Designing a nanobody against an HpcH/HpaI aldolase/citrate lyase domain

The target is an HpcH/HpaI aldolase/citrate lyase domain-containing protein from Actinomycetes.

Target sequence: METARSFLFVPGNRPDRFAKAESAGPDLVILDLEDAVAPAEKERALHEVVPWAAAHGRCMVRVNGLSTPWGRSELEALRGAGVPIMLPKSDRVADLLEAAELSGGAPLLALVETPRGVQAASALADSGMVARLALGNVDLAASLGVDPASRAALAAARSALVAASAAASLPGPVDGVTTALDDPDRLVDDLDHAKEMGLTGRLCIHPRQVGPTNTAMSPSPAELAWAQGVLDAEGGGGVVVLDGAMLDAPVFDRARRLVARSRASRIDNI

Starting nanobody, numbered sequentially: QVQLQESGGGLVQPGGSLRLSCAASGTTDGFFKMGWYRQAPGKERELVASINIWDATDYAESVEGRFTISRDNVKNTLYLQMNSLKPEDTAMYYCRDEVRNSWGQGTQVTVSS

Co-folded model of the target and the binder:
Amino acid sequence: METARSFLFVPGNRPDRFAKAESAGPDLVILDLEDAVAPAEKERALHEVVPWAAAHGRCMVRVNGLSTPWGRSELEALRGAGVPIMLPKSDRVADLLEAAELSGGAPLLALVETPRGVQAASALADSGMVARLALGNVDLAASLGVDPASRAALAAARSALVAASAAASLPGPVDGVTTALDDPDRLVDDLDHAKEMGLTGRLCIHPRQVGPTNTAMSPSPAELAWAQGVLDAEGGGGVVVLDGAMLDAPVFDRARRLVARSRASRIDNI
Amino acid sequence: QVQLQESGGGLVQPGGSLRLSCAASGTTDGFFKMGWYRQAPGKERELVASINIWDATDYAESVEGRFTISRDNVKNTLYLQMNSLKPEDTAMYYCRDEVRNSWGQGTQVTVSS
């Protein structure tokens, strides 16, 4: 979860697609019970998702929210499945507490996709129950009355999630979706923008988005060289200066995460 | 500035079929969630069918089994295939981009003998 670059959604009511989604090479497959599944099919989808998730280690589940008729029973059914859970519309620490309790302490990815959730990002990250934040750009944009592709309109939300994650010593947040499925240049531009803002992963809605996302979200050689230099300097103790700048705990934490991400990427890329 | 334009409405006899189209322009980002709505005279606008980027569909009970929503992402076009039409299907039909809250101008469907 912490080093995952790509998160590929697959509809929970399409078990015929689960293995194909996994073979596309995302760091995590998201078995979706929420927006990808019509209300009439959510109960059947849960019955397909739970056994598959319990048998496979490179997936997670997006449940329906706690304000819906399905969310609590879905969380209870996933108790003991051993996979992370994405909680949609995360905007209250109390909901994180309830989700953790019902699921038996499953790692949570908080999907921030409401204006209240953006305002609550620091509290969610500091709660101790969230492994990572993710931006739900489409639902957030709809709530704000803006275009989900507008970088200016969502800049404050992206910065808030990055700052909240850094302050809580979490990995950089996962960026939202690119809806222009037949425009590969648009995905590359969105990935470049995410890296510039400090996001470290991307939600994918089509298998073809996985490869470019994995490549873009892997640390560059220059980033690795910087991180190795910082970690090499840490062994000296006391206050450390590198290239005229003081190195402190947040800088060392960032360097450690970059090295961890690089090791995960090498394993996946062979 | 997404712009939506419906077409394919007209006069048809009960039991007939029509196919509505909704062409989108002003964006290259494609559709995330789209819907067809209808409004008969003196009534509120109601959802008929919706489809999202995963092809998850939802239908009003009154049209289920008779209407089919679909989309073509390459053409940026939304469709509504209407079969077994009834007089109560008579309405102005609108497409909507659910995320951008953009509406078309509508196309009239009239089912009459």

None of these binders has been made or assayed; all structures and binding effects are predictions.

1. What happens when the starting nanobody, our first reference, receives T28V, G30Q, I53T and W54Y? Thr28 and Gly30 in CDR1 only graze the target. In CDR2, Ile53 rests on target Thr179, Leu181 and Ile205, and Trp54 on Phe9, Pro11, Asp35, Ala36 and Ile205. Result: The design ranks far worse, with no reliable pose. Shrinking two hydrophobic anchors may be responsible, but no substitution is isolated.

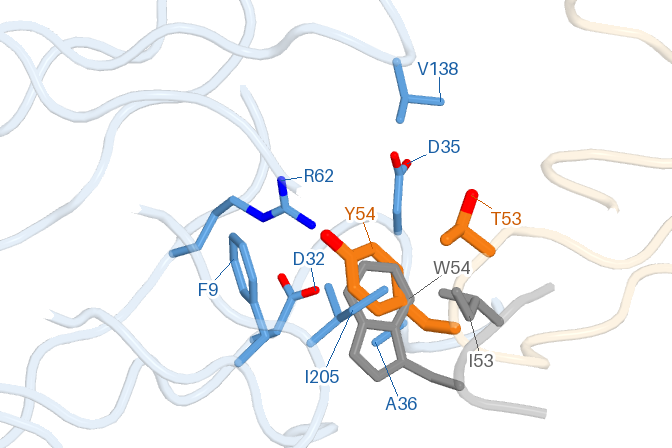
W54Y and I53T (old side chains gray, new orange) near target Phe9, Asp35, Ala36 and Ile205 (blue). Dashes in these pictures mark polar contacts in a single prediction; the description keeps to bonds found in a majority of the models.

2. How do T28S, G30L, V99L and R100K fare? Besides the two lightly touching CDR1 positions, they alter CDR3, where Val99 meets target Val138 and Pro148, and Arg100 pairs with Asp147. Result: The set is predicted to be very harmful, and no convincing complex emerges. Lysine keeps the charge and leucine the hydrophobicity, so side-chain shape may matter.

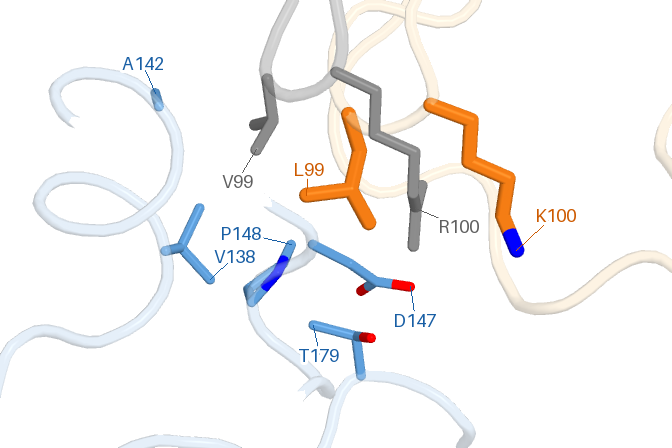
V99L and R100K near target Val138, Asp147 and Pro148.

3. What does F32W do in CDR1, where Phe32 lies against target Val138 and Thr179? Result: It is predicted to improve binding and joins the reference. Trp32 keeps both contacts and adds target Val177, suggesting that the larger ring fills spare room. Binder Gly30 gains a backbone hydrogen bond to target Thr179, while Asp29 loses one to target Ala180 and Ile53 leaves target Leu181.

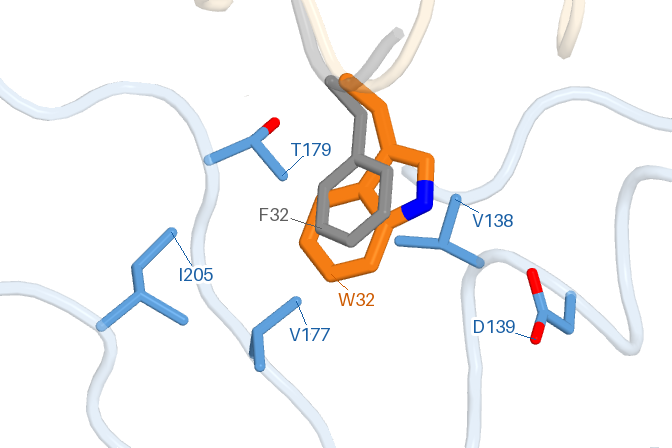
F32W with target Val138, Val177 and Thr179.

4. What follows from G30N, A56K and V99I? Gly30 bonds to target Thr179, Ala56 in CDR2 touches target Val37, and Val99 sits on Val138 and Pro148. Result: This design ranks far worse and finds no dependable pose. A long, charged lysine may suit the Val37 surface poorly, though the three effects cannot be separated.

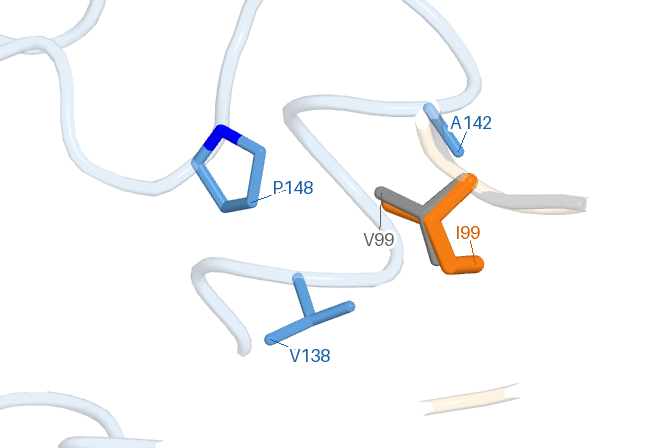
V99I overlaid on the reference pose, with target Val138, Ala142 and Pro148.

5. Does T28K matter, given that Thr28 only brushes target Ala180 and Asp183? Result: It is predicted to be harmless but no real gain, so the reference stands. Lys28 skims target Ala180 and Asp182 without forming a salt bridge, which may explain the indifference.

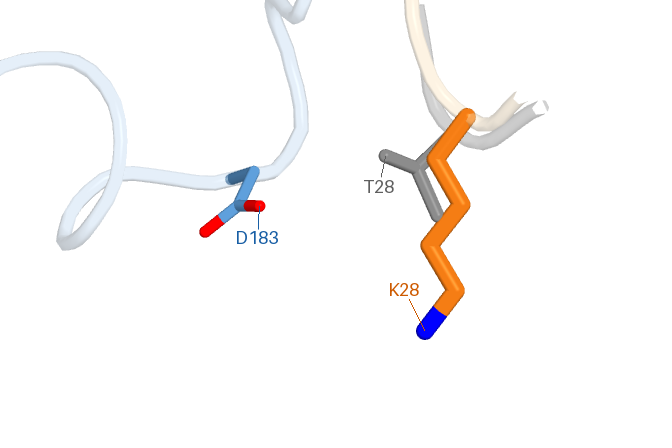
T28K beside target Asp183.

6. What if T28K comes with G30V, M34L and V99I? Thr28 is peripheral, Gly30 bonds to target Thr179, Met34 has no steady target contact, and Val99 touches Val138 and Pro148. Result: The combination is expected to enhance affinity, and all four carry forward. Val30 keeps the backbone bond and packs against target Thr179 and Leu181, while Ile99 also reaches helical Ala142. Binder Asp29 gains a hydrogen bond to Thr179, though Trp54 loses target Phe9 and Ile205. Added hydrophobic packing plausibly helps, but no one substitution can take the credit.

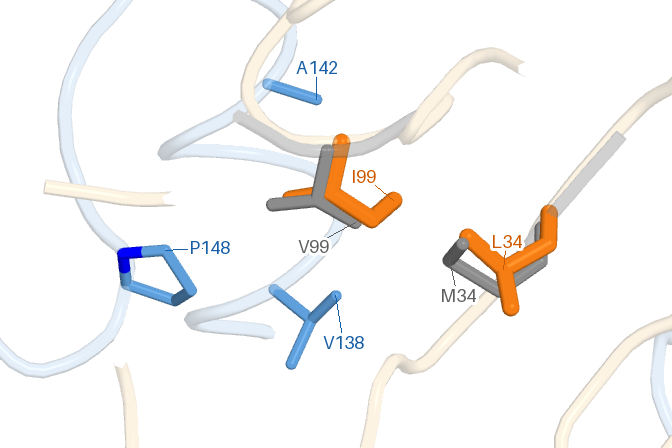
V99I and M34L, with target Val138, Ala142 and Pro148.

7. What is the effect of A56F, where Ala56 now nestles against target loop residues Val37 and Ala38? Result: It is computed to be strongly unfavorable, leaving no trustworthy pose. The ring is probably too bulky for so close an approach.

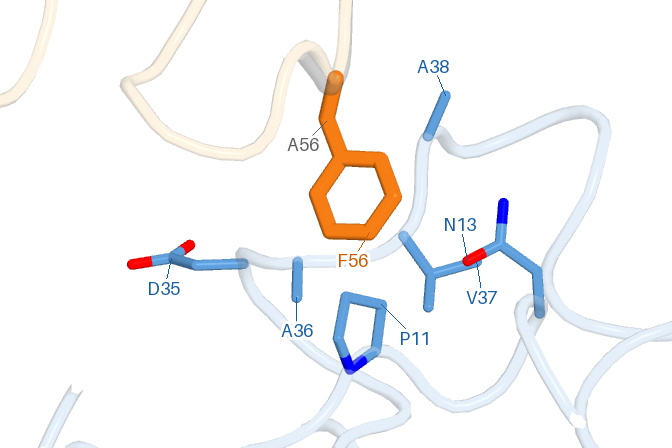
A56F overlaid on the reference pose, with target Ala36, Val37 and Ala38.

8. How does the binder respond to D29L, N52V and R100S? Asp29 bonds to target Thr179 and pairs with Arg186, but lies near the like-charged Asp147. Asn52 in CDR2 bonds to target Asp35's backbone, and Arg100 pairs with Asp147. Result: Binding is predicted to be severely impaired, with no credible pose. Losing two salt bridges and the hydrogen bonds together likely outweighs any relief from repulsion.

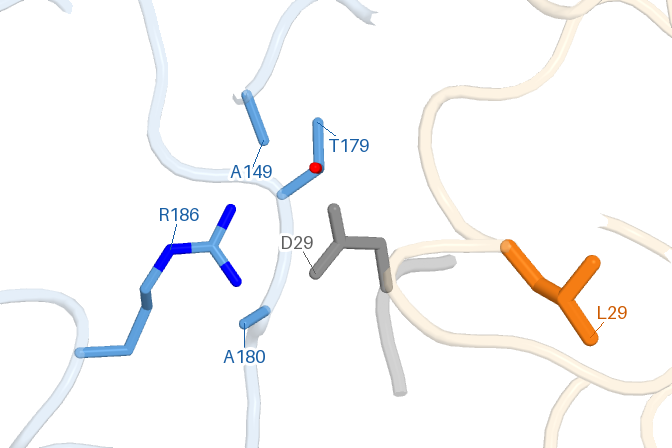
D29L overlaid on the reference pose, with target Thr179, Ala180 and Arg186.

9. What about I53L, T57P and I99G? In CDR2, Ile53 now only grazes target Ile205, and Thr57 Ala38. Ile99 covers target Val138, Ala142 and Pro148. Result: The design ranks far worse, and its placement is uncertain. Glycine removes a packing side chain and proline constrains the backbone; either could contribute.

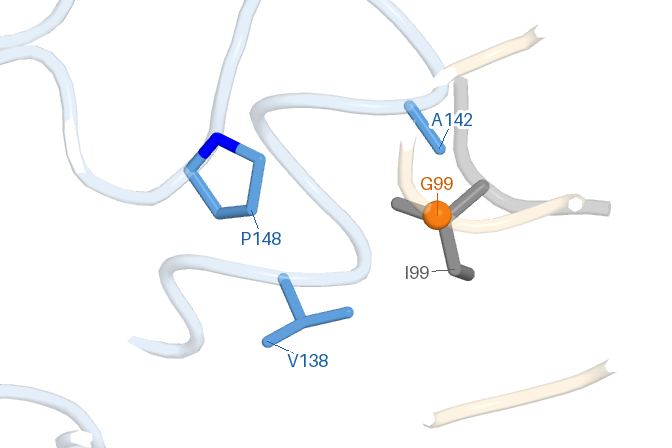
I99G with target Val138, Ala142 and Pro148.

10. What does K33R change, when Lys33 in CDR1 has no lasting target contact? Result: It is expected to reduce affinity and is set aside. Arg33 does form a salt bridge with target Asp139, so the contacts do not explain the loss.

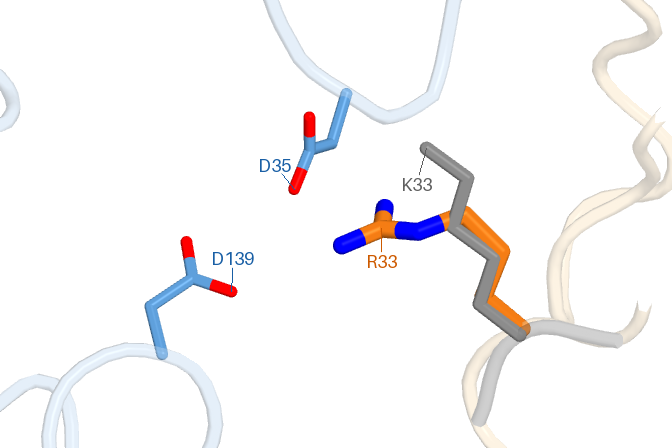
K33R near target Asp35 and Asp139.

11. How does K33R behave alongside F31L and A56V? Neither Phe31 nor Lys33 in CDR1 steadily touches the target, while Ala56 meets Val37 and Ala38. Result: The trio is predicted to be helpful and enters the reference. Val56 adds target Ala36, Arg33 only brushes Asp139, and Leu31 makes no steady contact. Binder Trp54 regains target Phe9, Arg100 packs against Asp147, and Asp29 bonds to Ala180's backbone and escapes Asp147's repulsion, though Val30 loses side-chain packing on Thr179. Compact valine may fit where phenylalanine does not, but its contribution is not isolated.

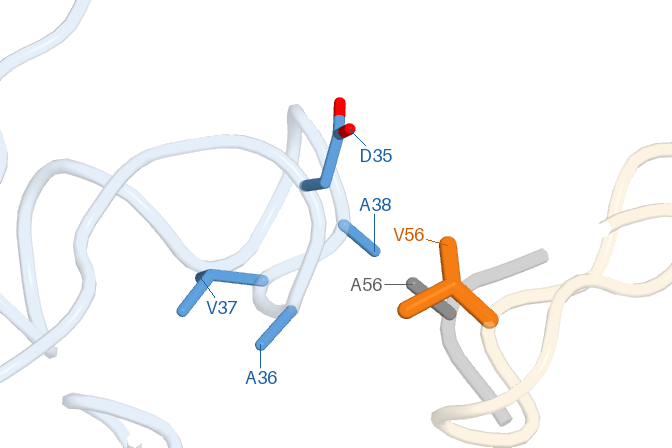
A56V with target Ala36, Val37 and Ala38.

12. Where do V30T, W32F and W54F lead? Val30 contacts target Thr179 and Leu181. Trp32 spans target Val138, Val177, Thr179 and Ile205, and Trp54 spans Phe9, Pro11, Ala36 and Ile205. Result: The design ranks worse. Thr30 preserves its contacts, but Phe32 keeps only Val138, and Phe54 trades Phe9 and Pro11 for Asp35. Binder Lys28 loses a salt bridge it had acquired with target Asp183, and Asp29 loses its Ala180 bond and again nears Asp147. The smaller rings probably cover too little surface.

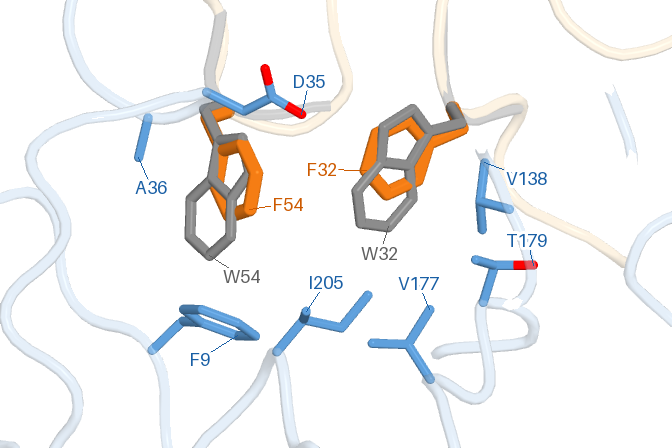
W54F and W32F with target Phe9, Ala36, Val138, Val177 and Ile205.

13. What comes of I53D, given Ile53's light touch on target Ile205? Result: It is predicted to be very harmful, with no reliable pose. A charge may be costly beside this hydrophobic surface, even where contact is slight.

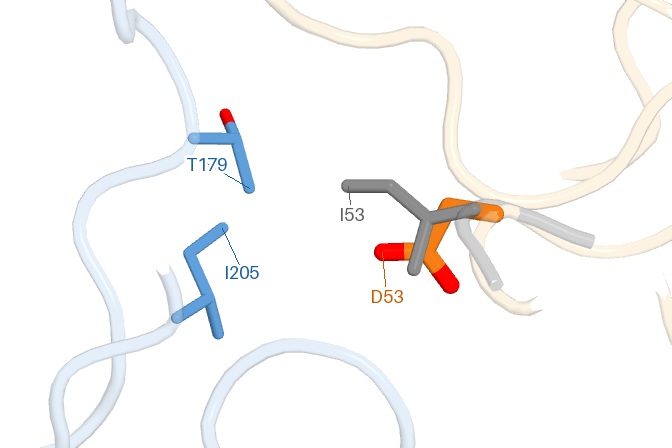
I53D near target Thr179 and Ile205.

14. What does I99W do where Ile99 meets target Val138, Ala142 and Pro148? Result: It is computed to be strongly unfavorable. Trp99 keeps those contacts and adds target Asp147, but binder Arg100 loses its packing on Asp147 and Pro148. The large ring seems to crowd its neighbor.

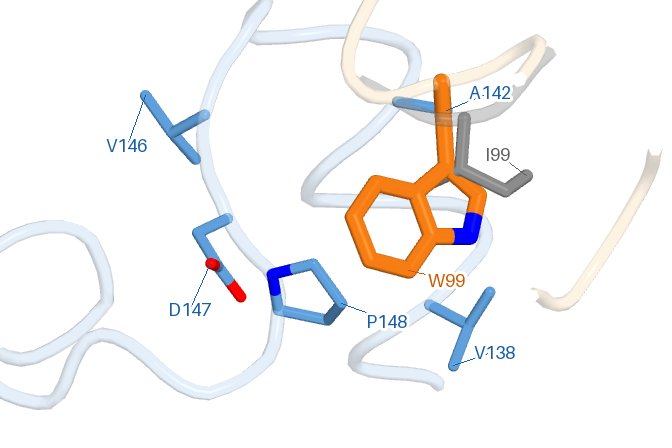
I99W with target Val138, Ala142, Asp147 and Pro148.

Design 11 is the best overall, ranking far better than the start, with a confidently predicted interface. It carries T28K, G30V, F31L, F32W, K33R, M34L, A56V and V99I.

Final sequence: QVQLQESGGGLVQPGGSLRLSCAASGTKDVLWRLGWYRQAPGKERELVASINIWDVTDYAESVEGRFTISRDNVKNTLYLQMNSLKPEDTAMYYCRDEIRNSWGQGTQVTVSS

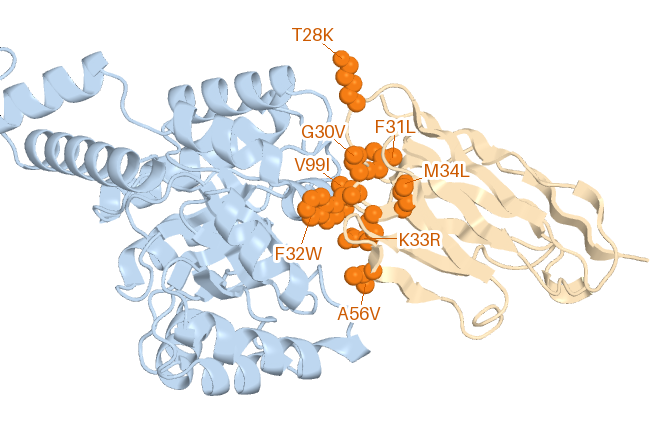
The final complex, with the target pale blue, the binder pale orange and substituted side chains as orange spheres.

What does this target want? The predictions favor two large aromatics on the binder: Trp32 over target Val138, Val177, Thr179 and Ile205, and Trp54 over Phe9, Pro11, Ala36 and Ile205. Around them they favor modest branched hydrophobes: Val30 against target Leu181, Val56 against the Ala36–Ala38 loop, and Ile99 against Val138, Ala142 and Pro148.

The favored polar pairings are binder Asp29 with target Arg186 and Thr179, Arg100 with Asp147, and Asn52 with Asp35's backbone; Lys28's bridge to Asp183 appears secondary. Support for many of these positions comes only from combined substitutions. The predictions argue against large rings at binder positions 56 and 99, a negative charge at 53, smaller rings at 32 and 54 together, and counting on an extra salt bridge alone to help.